The target is a putative site-specific DNA endonuclease: MNLNAQWIVGFVDGEGCFHIEMNPQPSMKMKCQILCSFVITQHIRDIQLLHAIKDYFGCGVVRRDKENIYCYRVRSFQHLRTIIIPFFEKHELKTKKHVDFLKFRKVILMMEKKLHLEKEGFERIQQIVLAGRKSNSKEFHENSGLDNKVDVSEERK

The starting binder was this nanobody, numbered sequentially along the chain: DVQLQESGGGSVQAGGSLTLSCTASGLGVSRNVMGWYRQAPGKERELIATITANGLPFYKDSVQGRFIITRDNTGDNTKSTVTLQMNRLKPEDTAVYYCNTIHPDSDRETWGQGTRVTVSS

Co-folded model of the target and the binder:
Amino acid sequence: MNLNAQWIVGFVDGEGCFHIEMNPQPSMKMKCQILCSFVITQHIRDIQLLHAIKDYFGCGVVRRDKENIYCYRVRSFQHLRTIIIPFFEKHELKTKKHVDFLKFRKVILMMEKKLHLEKEGFERIQQIVLAGRKSNSKEFHENSGLDNKVDVSEERK
Amino acid sequence: DVQLQESGGGSVQAGGSLTLSCTASGLGVSRNVMGWYRQAPGKERELIATITANGLPFYKDSVQGRFIITRDNTGDNTKSTVTLQMNRLKPEDTAVYYCNTIHPDSDRETWGQGTRVTVSS
């Protein structure tokens, strides 16, 4: 399967995730580990598409997420910085996903400069992550009463 | 399980050229992203170039246009040779140069031993 940049952009606009986790880690100076990843999730019937995306980028893995759900995942900071970031800088996303990408890019570039290892820089990253969460988590918590009604329907965008 | 060995370091005059080589061996290594880092005296180790399994390069701005990364993979997917051609060298390029690869699903890194490059004024 041969993919091109425009197809990838369109697909990631719908199905891609630029993820930033902040996990407690007592052994670290800031007591928190920042983990960045780029993830695409598909049902197993479309697993060949995940492999094609992996071959297109030349990095990452295809792994089982749960029963019939697989993901393509890039977790290496080097691979995110040198492959994923430059691709979407050159081939711009069209939806709200572009805003997610810009936040992701900002955090990656700050971490490249090691700003996350100092209190001021770490707090700036927290603000970026929390600002996104406040906007969505308030709505999401109100709608998370039932998994198949995750309702998403109100102001889900 | 992956083994990396650099070679090609040495001394040159400013404006000169050097070619570094990294031989990578191990199961599936031809599918790994390969990278070059350098560490100047008293400085942090910095990434300067990478190359994907498909040959797509990335360069740090400070070496863009002067350094060229290429790779040659064997057909059995167990060996890869990564070359860094360094042109128009400056004294600022003086450093120990390291080849690395990063496991695709983790932050585990494998590093070579390093090769020293000295650029004289």

All structures and binding changes described here were computed, not measured.

### Step 1: A53L/N54F

With A53L/N54F, the binder was expected to bind far less tightly than the starting design, which remained the current lead. In CDR2, A53 had grazed target G58, and N54 had hydrogen-bonded to the backbone of target D55. The variant had no reliable pose. Bulky hydrophobic groups may fit poorly against this stretch of backbone, and phenylalanine cannot replace the amide's hydrogen bond.

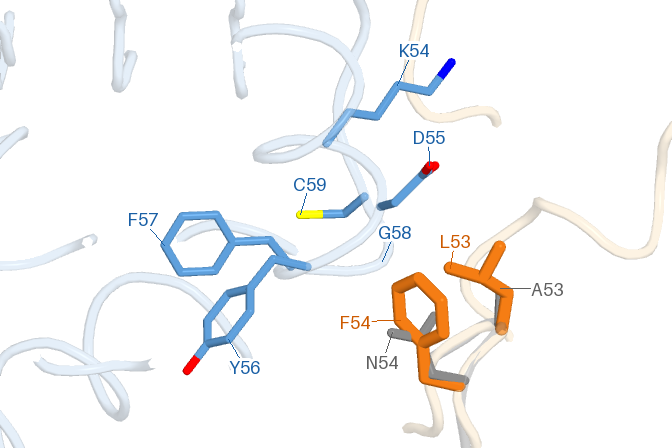
A53L/N54F on the earlier pose near target D55 and G58, with old side chains gray, new ones orange and target residues blue. These views use one predicted model apiece and draw its polar contacts as dashes; the description keeps to bonds found in a majority of the models.

### Step 2: V33S/N54S

Upon V33S/N54S, the complex was predicted to form much less readily. V33 in CDR1 had rested against target H79 and I83, a contact that small, polar serine would probably fill poorly. Serine at binder position 54 can still hydrogen-bond but has less reach than asparagine. No dependable pose emerged to confirm either explanation.

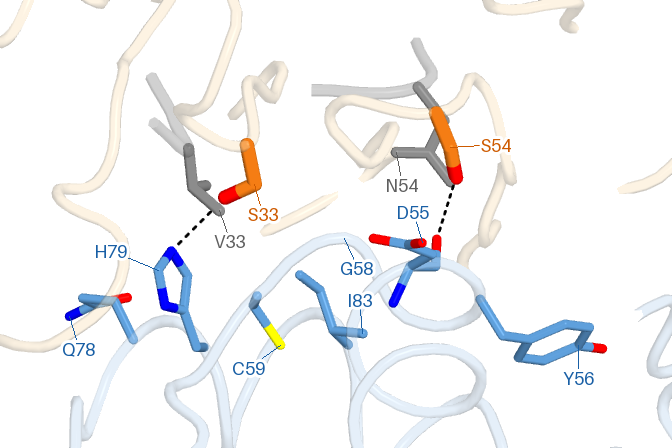
V33S/N54S beside target D55, H79 and I83.

### Step 3: T52L/P104A

The T52L/P104A variant was predicted to bind far less strongly. Binder T52 had sat against target I83, and P104 in CDR3 against target V61. The variant could not be placed reliably. Leucine may have needed more room than threonine, while losing the proline ring could have loosened CDR3.

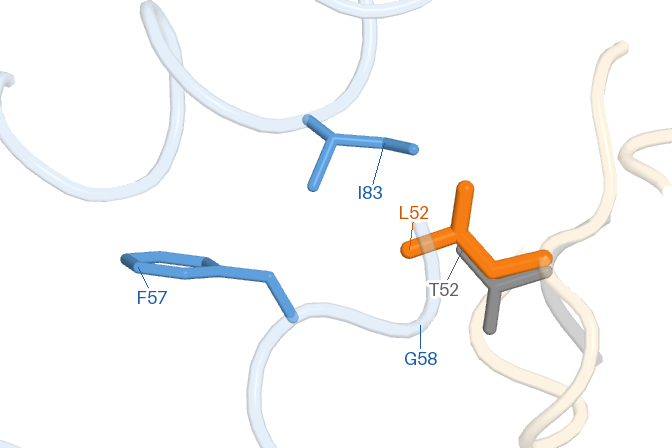
T52L on the earlier pose, near target F57, G58 and I83.

### Step 4: V33S/N54D

For V33S/N54D, the prediction was much weaker binding than the current lead's. No convincing pose was found. As in step 2, the binder gave up the valine that met target H79 and I83. Aspartate also lacks asparagine's hydrogen-bond donor and would bring negative charge near target D55, though V33S alone could explain both results.

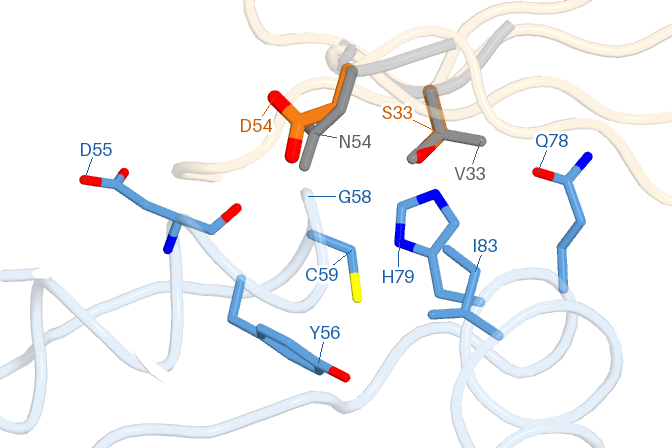
V33S/N54D on the earlier pose, near target D55, H79 and I83.

### Step 5: N54G/P104A

With N54G/P104A, the binder was expected to hold the target far less tightly. The substitutions removed the amide that bonded to target D55's backbone and the ring that lay against target V61. Both can also make loops more flexible, which might explain why the variant had no well-defined pose.

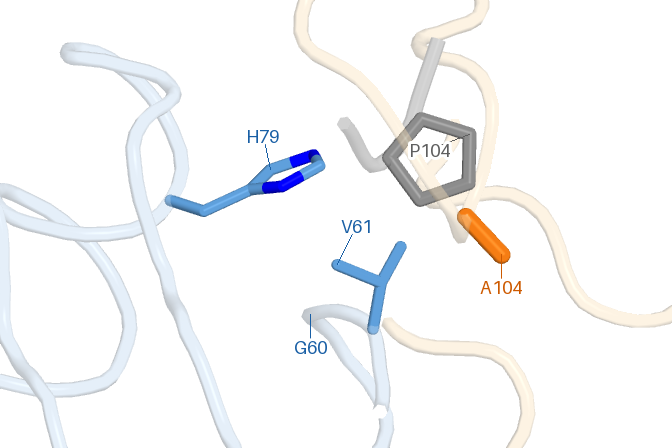
P104A on the earlier pose, near target G60, V61 and H79.

### Step 6: T50V/T52M

After T50V/T52M, the modelled complex formed much less readily. In CDR2, T50 had contacted target Q78 and T82, and T52 had contacted target I83. Valine keeps threonine's shape without its hydroxyl, whereas methionine is considerably longer. Lost polarity or crowding could have mattered, but there was no trustworthy pose to inspect.

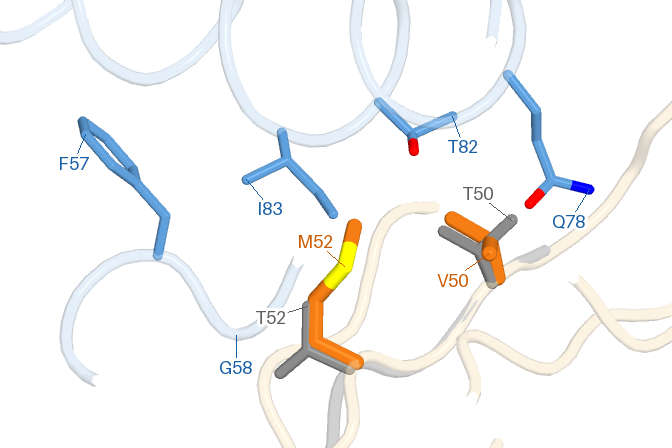
T50V/T52M on the earlier pose, near target Q78, T82 and I83.

### Step 7: F58K/S106R

The F58K/S106R variant was computed to bind far less strongly. Binder F58 had lain across target R81, T82 and P86, while S106 had no consistent partner. The new pose was unresolved, but trading an aromatic ring for a positive charge beside target R81 plausibly cost packing and added repulsion.

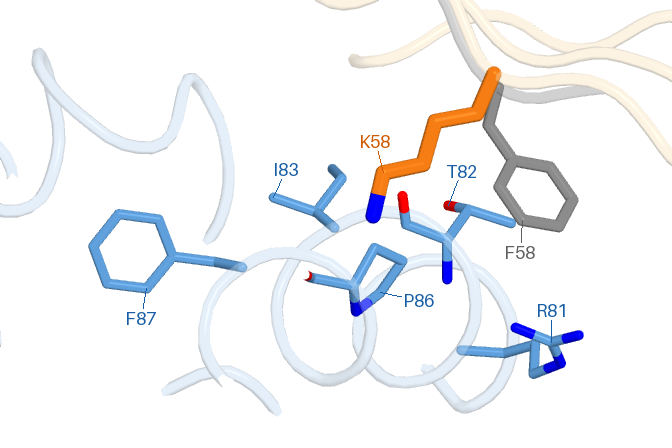
F58K on the earlier pose, near target R81, T82 and P86.

### Step 8: L56I/D105W

For L56I/D105W, predicted binding improved, and the variant became the current lead. Binder D105 had formed salt bridges with target R63 and R73. Tryptophan gave those up and packed against target R63, while keeping the contact with target V61 and the backbone hydrogen bond to target R75.

Binder I56 now brushed target Y56, where leucine had made no lasting contact. Elsewhere, binder A53 gained packing and a backbone-to-backbone hydrogen bond with target G58, and binder D107 gained a salt bridge with target R75. Together, these gains apparently outweighed the lost charge pairs.

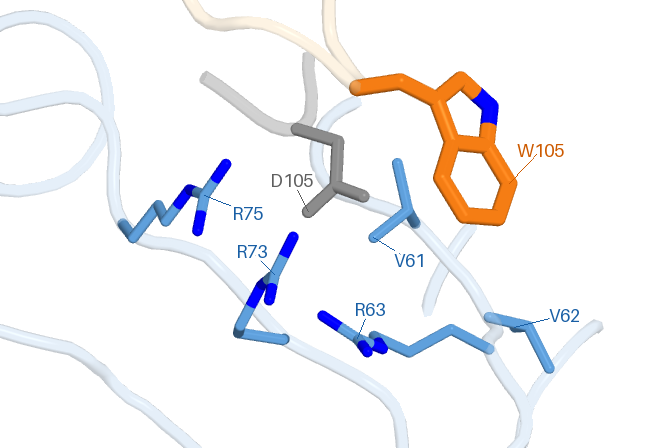
D105W beside target V61, R63, R73 and R75.

### Step 9: P57T/I102R/R108E

With P57T/I102R/R108E, the binder was expected to bind more tightly, and all three were carried forward. In CDR3, I102 had packed against target S76 and Q78. Arginine instead hydrogen-bonded to the backbone of target G58 and to target H79, also lying against that histidine. Its long reach and hydrogen-bond donors seem suited to this spot, although its contribution was not isolated. Binder T57 gained only light contact with target T82 and P86, and binder position 108 stayed unengaged.

The pose shifted too. Binder V33 lost its packing with target C59, H79 and I83, while binder N54 settled against target Y56, and binder I56 against target F57 and I83.

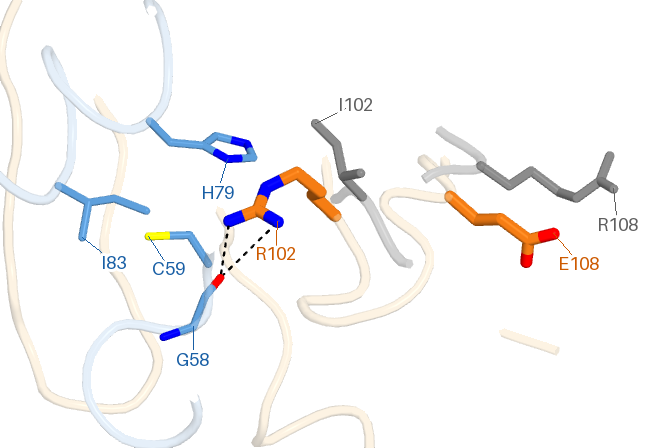
I102R/R108E with the old binder laid onto the new pose, showing target G58 and H79.

### Step 10: T50D/N54D

Upon T50D/N54D, the complex was predicted to form far less readily than with the current lead. In that lead, binder N54 packed against target Y56 and hydrogen-bonded to its backbone, while T50 only skimmed target T82. The variant had no reliable pose. Carboxylates are costly to bury without a positive partner, which could have counted against either aspartate.

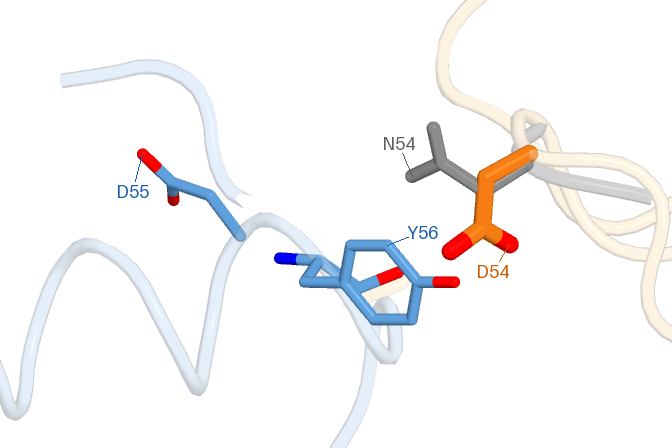
N54D on the earlier pose, near target D55 and Y56.

### Step 11: T50N/N54R/Y59D

The T50N/N54R/Y59D variant was predicted to bind much less strongly. Of these binder residues, only N54 had been closely engaged, with target Y56; T50 hardly reached target T82, and Y59 had no stable contact. Arginine may have been too long to reproduce the hydrogen bond to the target backbone, but the pose was too uncertain to tell.

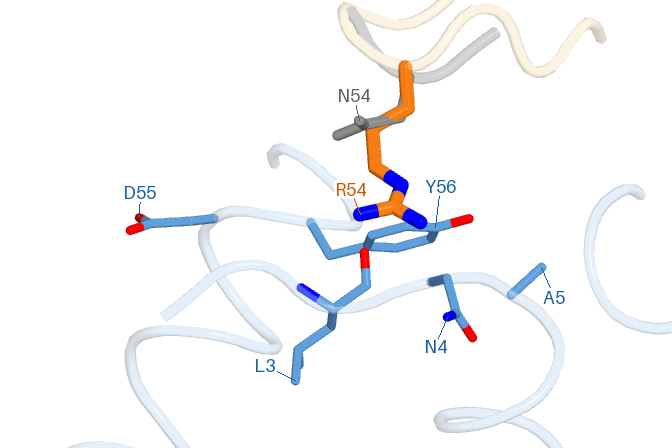
N54R on the earlier pose, near target N4, D55 and Y56.

### Step 12: T52M/T57M

For T52M/T57M, computed binding fell far below the current lead's. Binder T52 had still been packed against target I83, with T57 lightly touching target T82 and P86. No dependable placement was found. Replacing compact, branched threonines with long, flexible methionines may have disturbed the fit of CDR2 against the target helix.

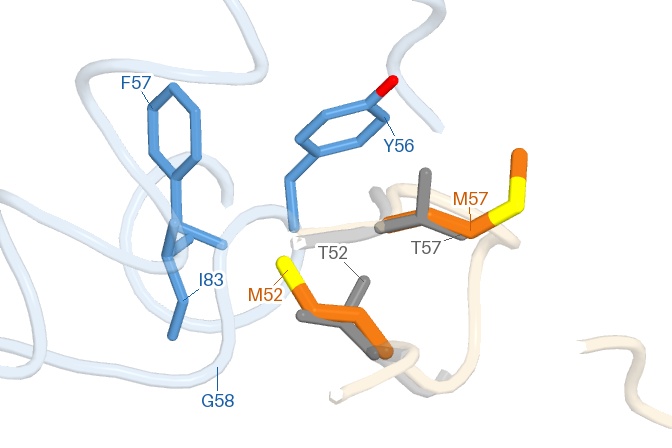
T52M/T57M on the earlier pose, near target F57 and I83.

### Step 13: F58Y/W105D

With F58Y/W105D, the binder was expected to bind more tightly, making this the current lead. Binder Y58 kept phenylalanine's packing with target R81 and T82 and added target P86. Since the pose shift, binder W105 had been resting against target K54, and the restored aspartate formed a salt bridge with that lysine, despite sitting near the like charge of target D55. Binder R31 also gained a salt bridge with target D55.

Either substitution could have driven the gain. Reversing part of step 8 made chemical sense because binder position 105 now faced different neighbours.

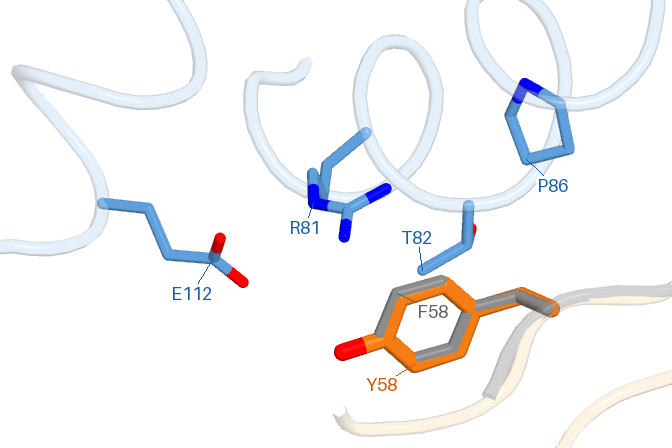
F58Y beside target R81, T82, P86 and E112.

### Step 14: T52M/I56Q

After T52M/I56Q, the modelled complex formed far less readily. Binder I56 had nestled against the hydrophobic target residues F57, I83 and F87, with T52 also on I83. Polar glutamine would probably suit that patch poorly. However, the variant gave no credible pose, and T52M had already appeared in two large losses.

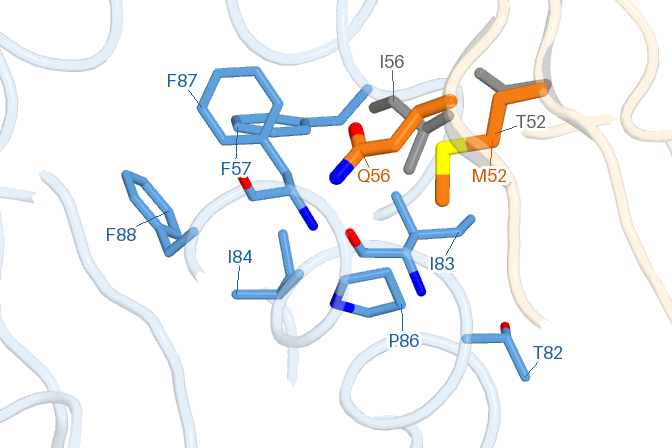
T52M/I56Q on the earlier pose, near target F57, I83 and F87.

### Step 15: T50D/I56L

The T50D/I56L variant was computed to bind much less strongly. Its pose was uncertain. Leucine preserves hydrophobicity but branches differently, which could have spoiled the fit against target F57, I83 and F87. Alternatively, a new charge near target T82 may have been enough, since T50D also featured in step 10.

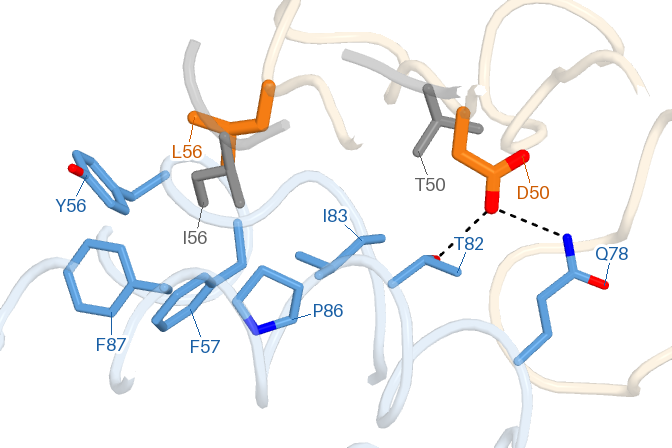
T50D/I56L beside target F57, T82, I83 and F87.

### Step 16: I56W/R102N

For I56W/R102N, predicted binding was far weaker than the current lead's. Binder W56 kept target F87 and picked up Y56, but left F57 and I83. Binder N102 retained the interactions with target H79 but lost the bond to target G58's backbone, presumably for lack of reach.

Binder N54 and P104 also lost their packing with target Y56 and G58, respectively. New contacts from binder L47 and T50 to target T82, and a hydrogen bond from binder Y58 to target R81, evidently did not compensate.

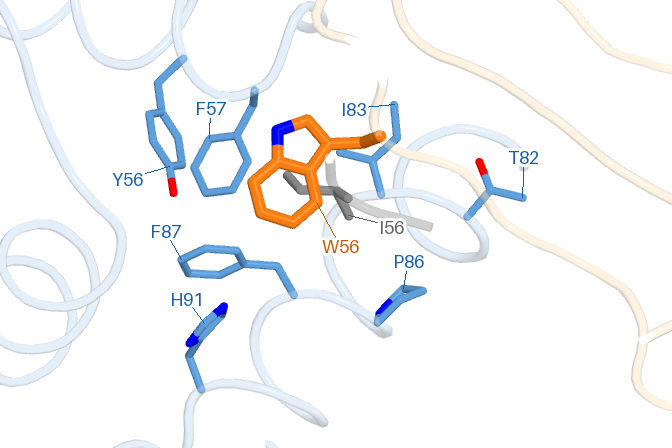
I56W beside target Y56, F57, I83 and F87.

### Step 17: Y58F/R102V/E108R

With Y58F/R102V/E108R, the binder was expected to bind far less tightly. Binder F58 contacted the same target residues as tyrosine, and position 108 remained unengaged. V102, however, packed against target Q78 and lost arginine's hydrogen bonds to target G58 and H79, making it the likeliest cause.

The pose moved, breaking binder R31's salt bridge with target D55 and the packing of binder N54 and I56 against target Y56 and I83, respectively. Binder V33 regained target H79, and T50 regained target Q78 and T82.

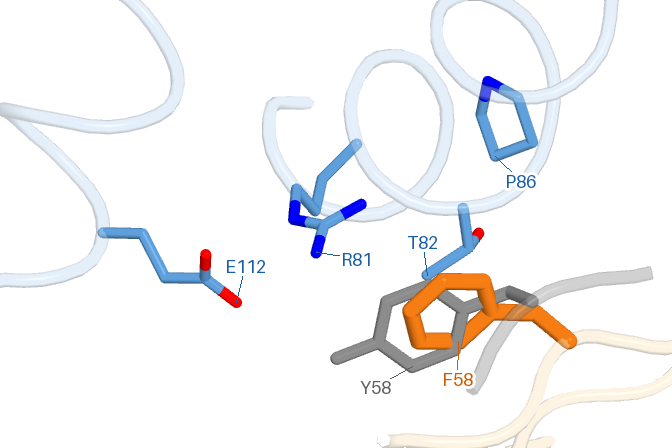
Y58F beside target R81, T82 and P86.

### Step 18: T57S/Y58H/D107K

Upon T57S/Y58H/D107K, the complex was predicted to form much less readily. Binder T57 had only grazed target T82 and P86, as D107 had target H79, whereas Y58 covered target R81, T82 and P86. The smaller, more polar histidine may have packed less well, though without a reliable pose the other substitutions could not be excluded.

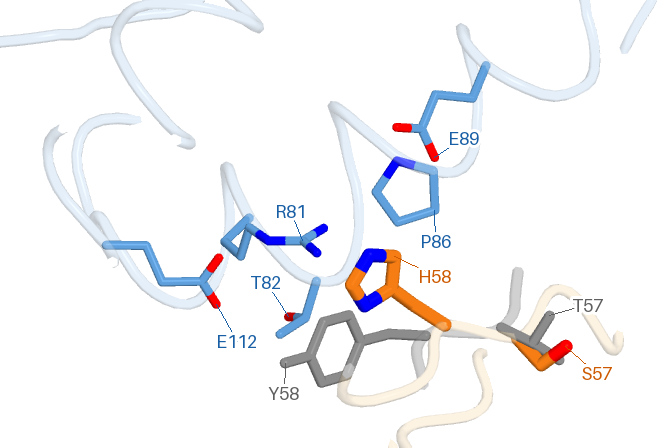
T57S/Y58H on the earlier pose, near target R81, T82 and P86.

### What the predictions favor

The best design came from step 13 and was predicted to bind far more strongly than the start, with a confidently modelled interface. It carried L56I/P57T/F58Y/I102R/R108E: DVQLQESGGGSVQAGGSLTLSCTASGLGVSRNVMGWYRQAPGKERELIATITANGITYYKDSVQGRFIITRDNTGDNTKSTVTLQMNRLKPEDTAVYYCNTRHPDSDEETWGQGTRVTVSS

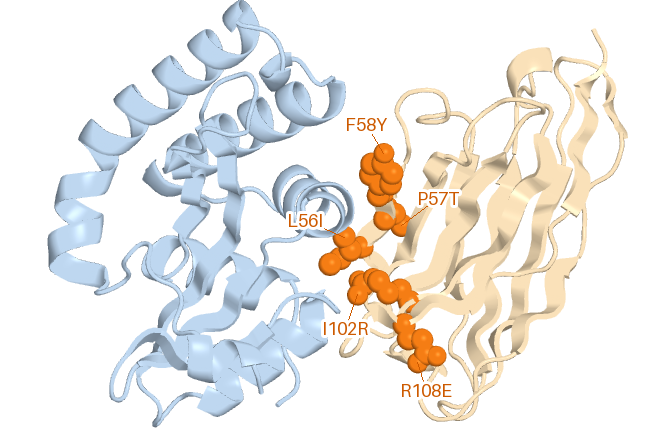
The final complex, with the target pale blue, the binder pale orange and side chains that differ from the start as orange spheres.

In CDR2, the predictions favor isoleucine at 56 against target F57, I83 and F87, a compact threonine at 52 beside target I83, and an aromatic ring such as tyrosine at 58 across target R81, T82 and P86. They also favor side chains that hydrogen-bond to the target backbone: asparagine at 54 for target Y56, and arginine at 102 for target G58, where it can engage target H79 as well.

Around that core, binder R31 and D105 supplied complementary charges for target D55 and K54. Framework residues Y37 and L47 held target Q78, and binder P104 rested on target G58.

The predictions argue against replacing binder N54, enlarging T52, shortening R102, putting aspartate at 50 or lysine at 58, and making position 56 polar or very bulky. Every step combined substitutions, so these preferences are inferences, and they are worth revisiting whenever the pose shifts.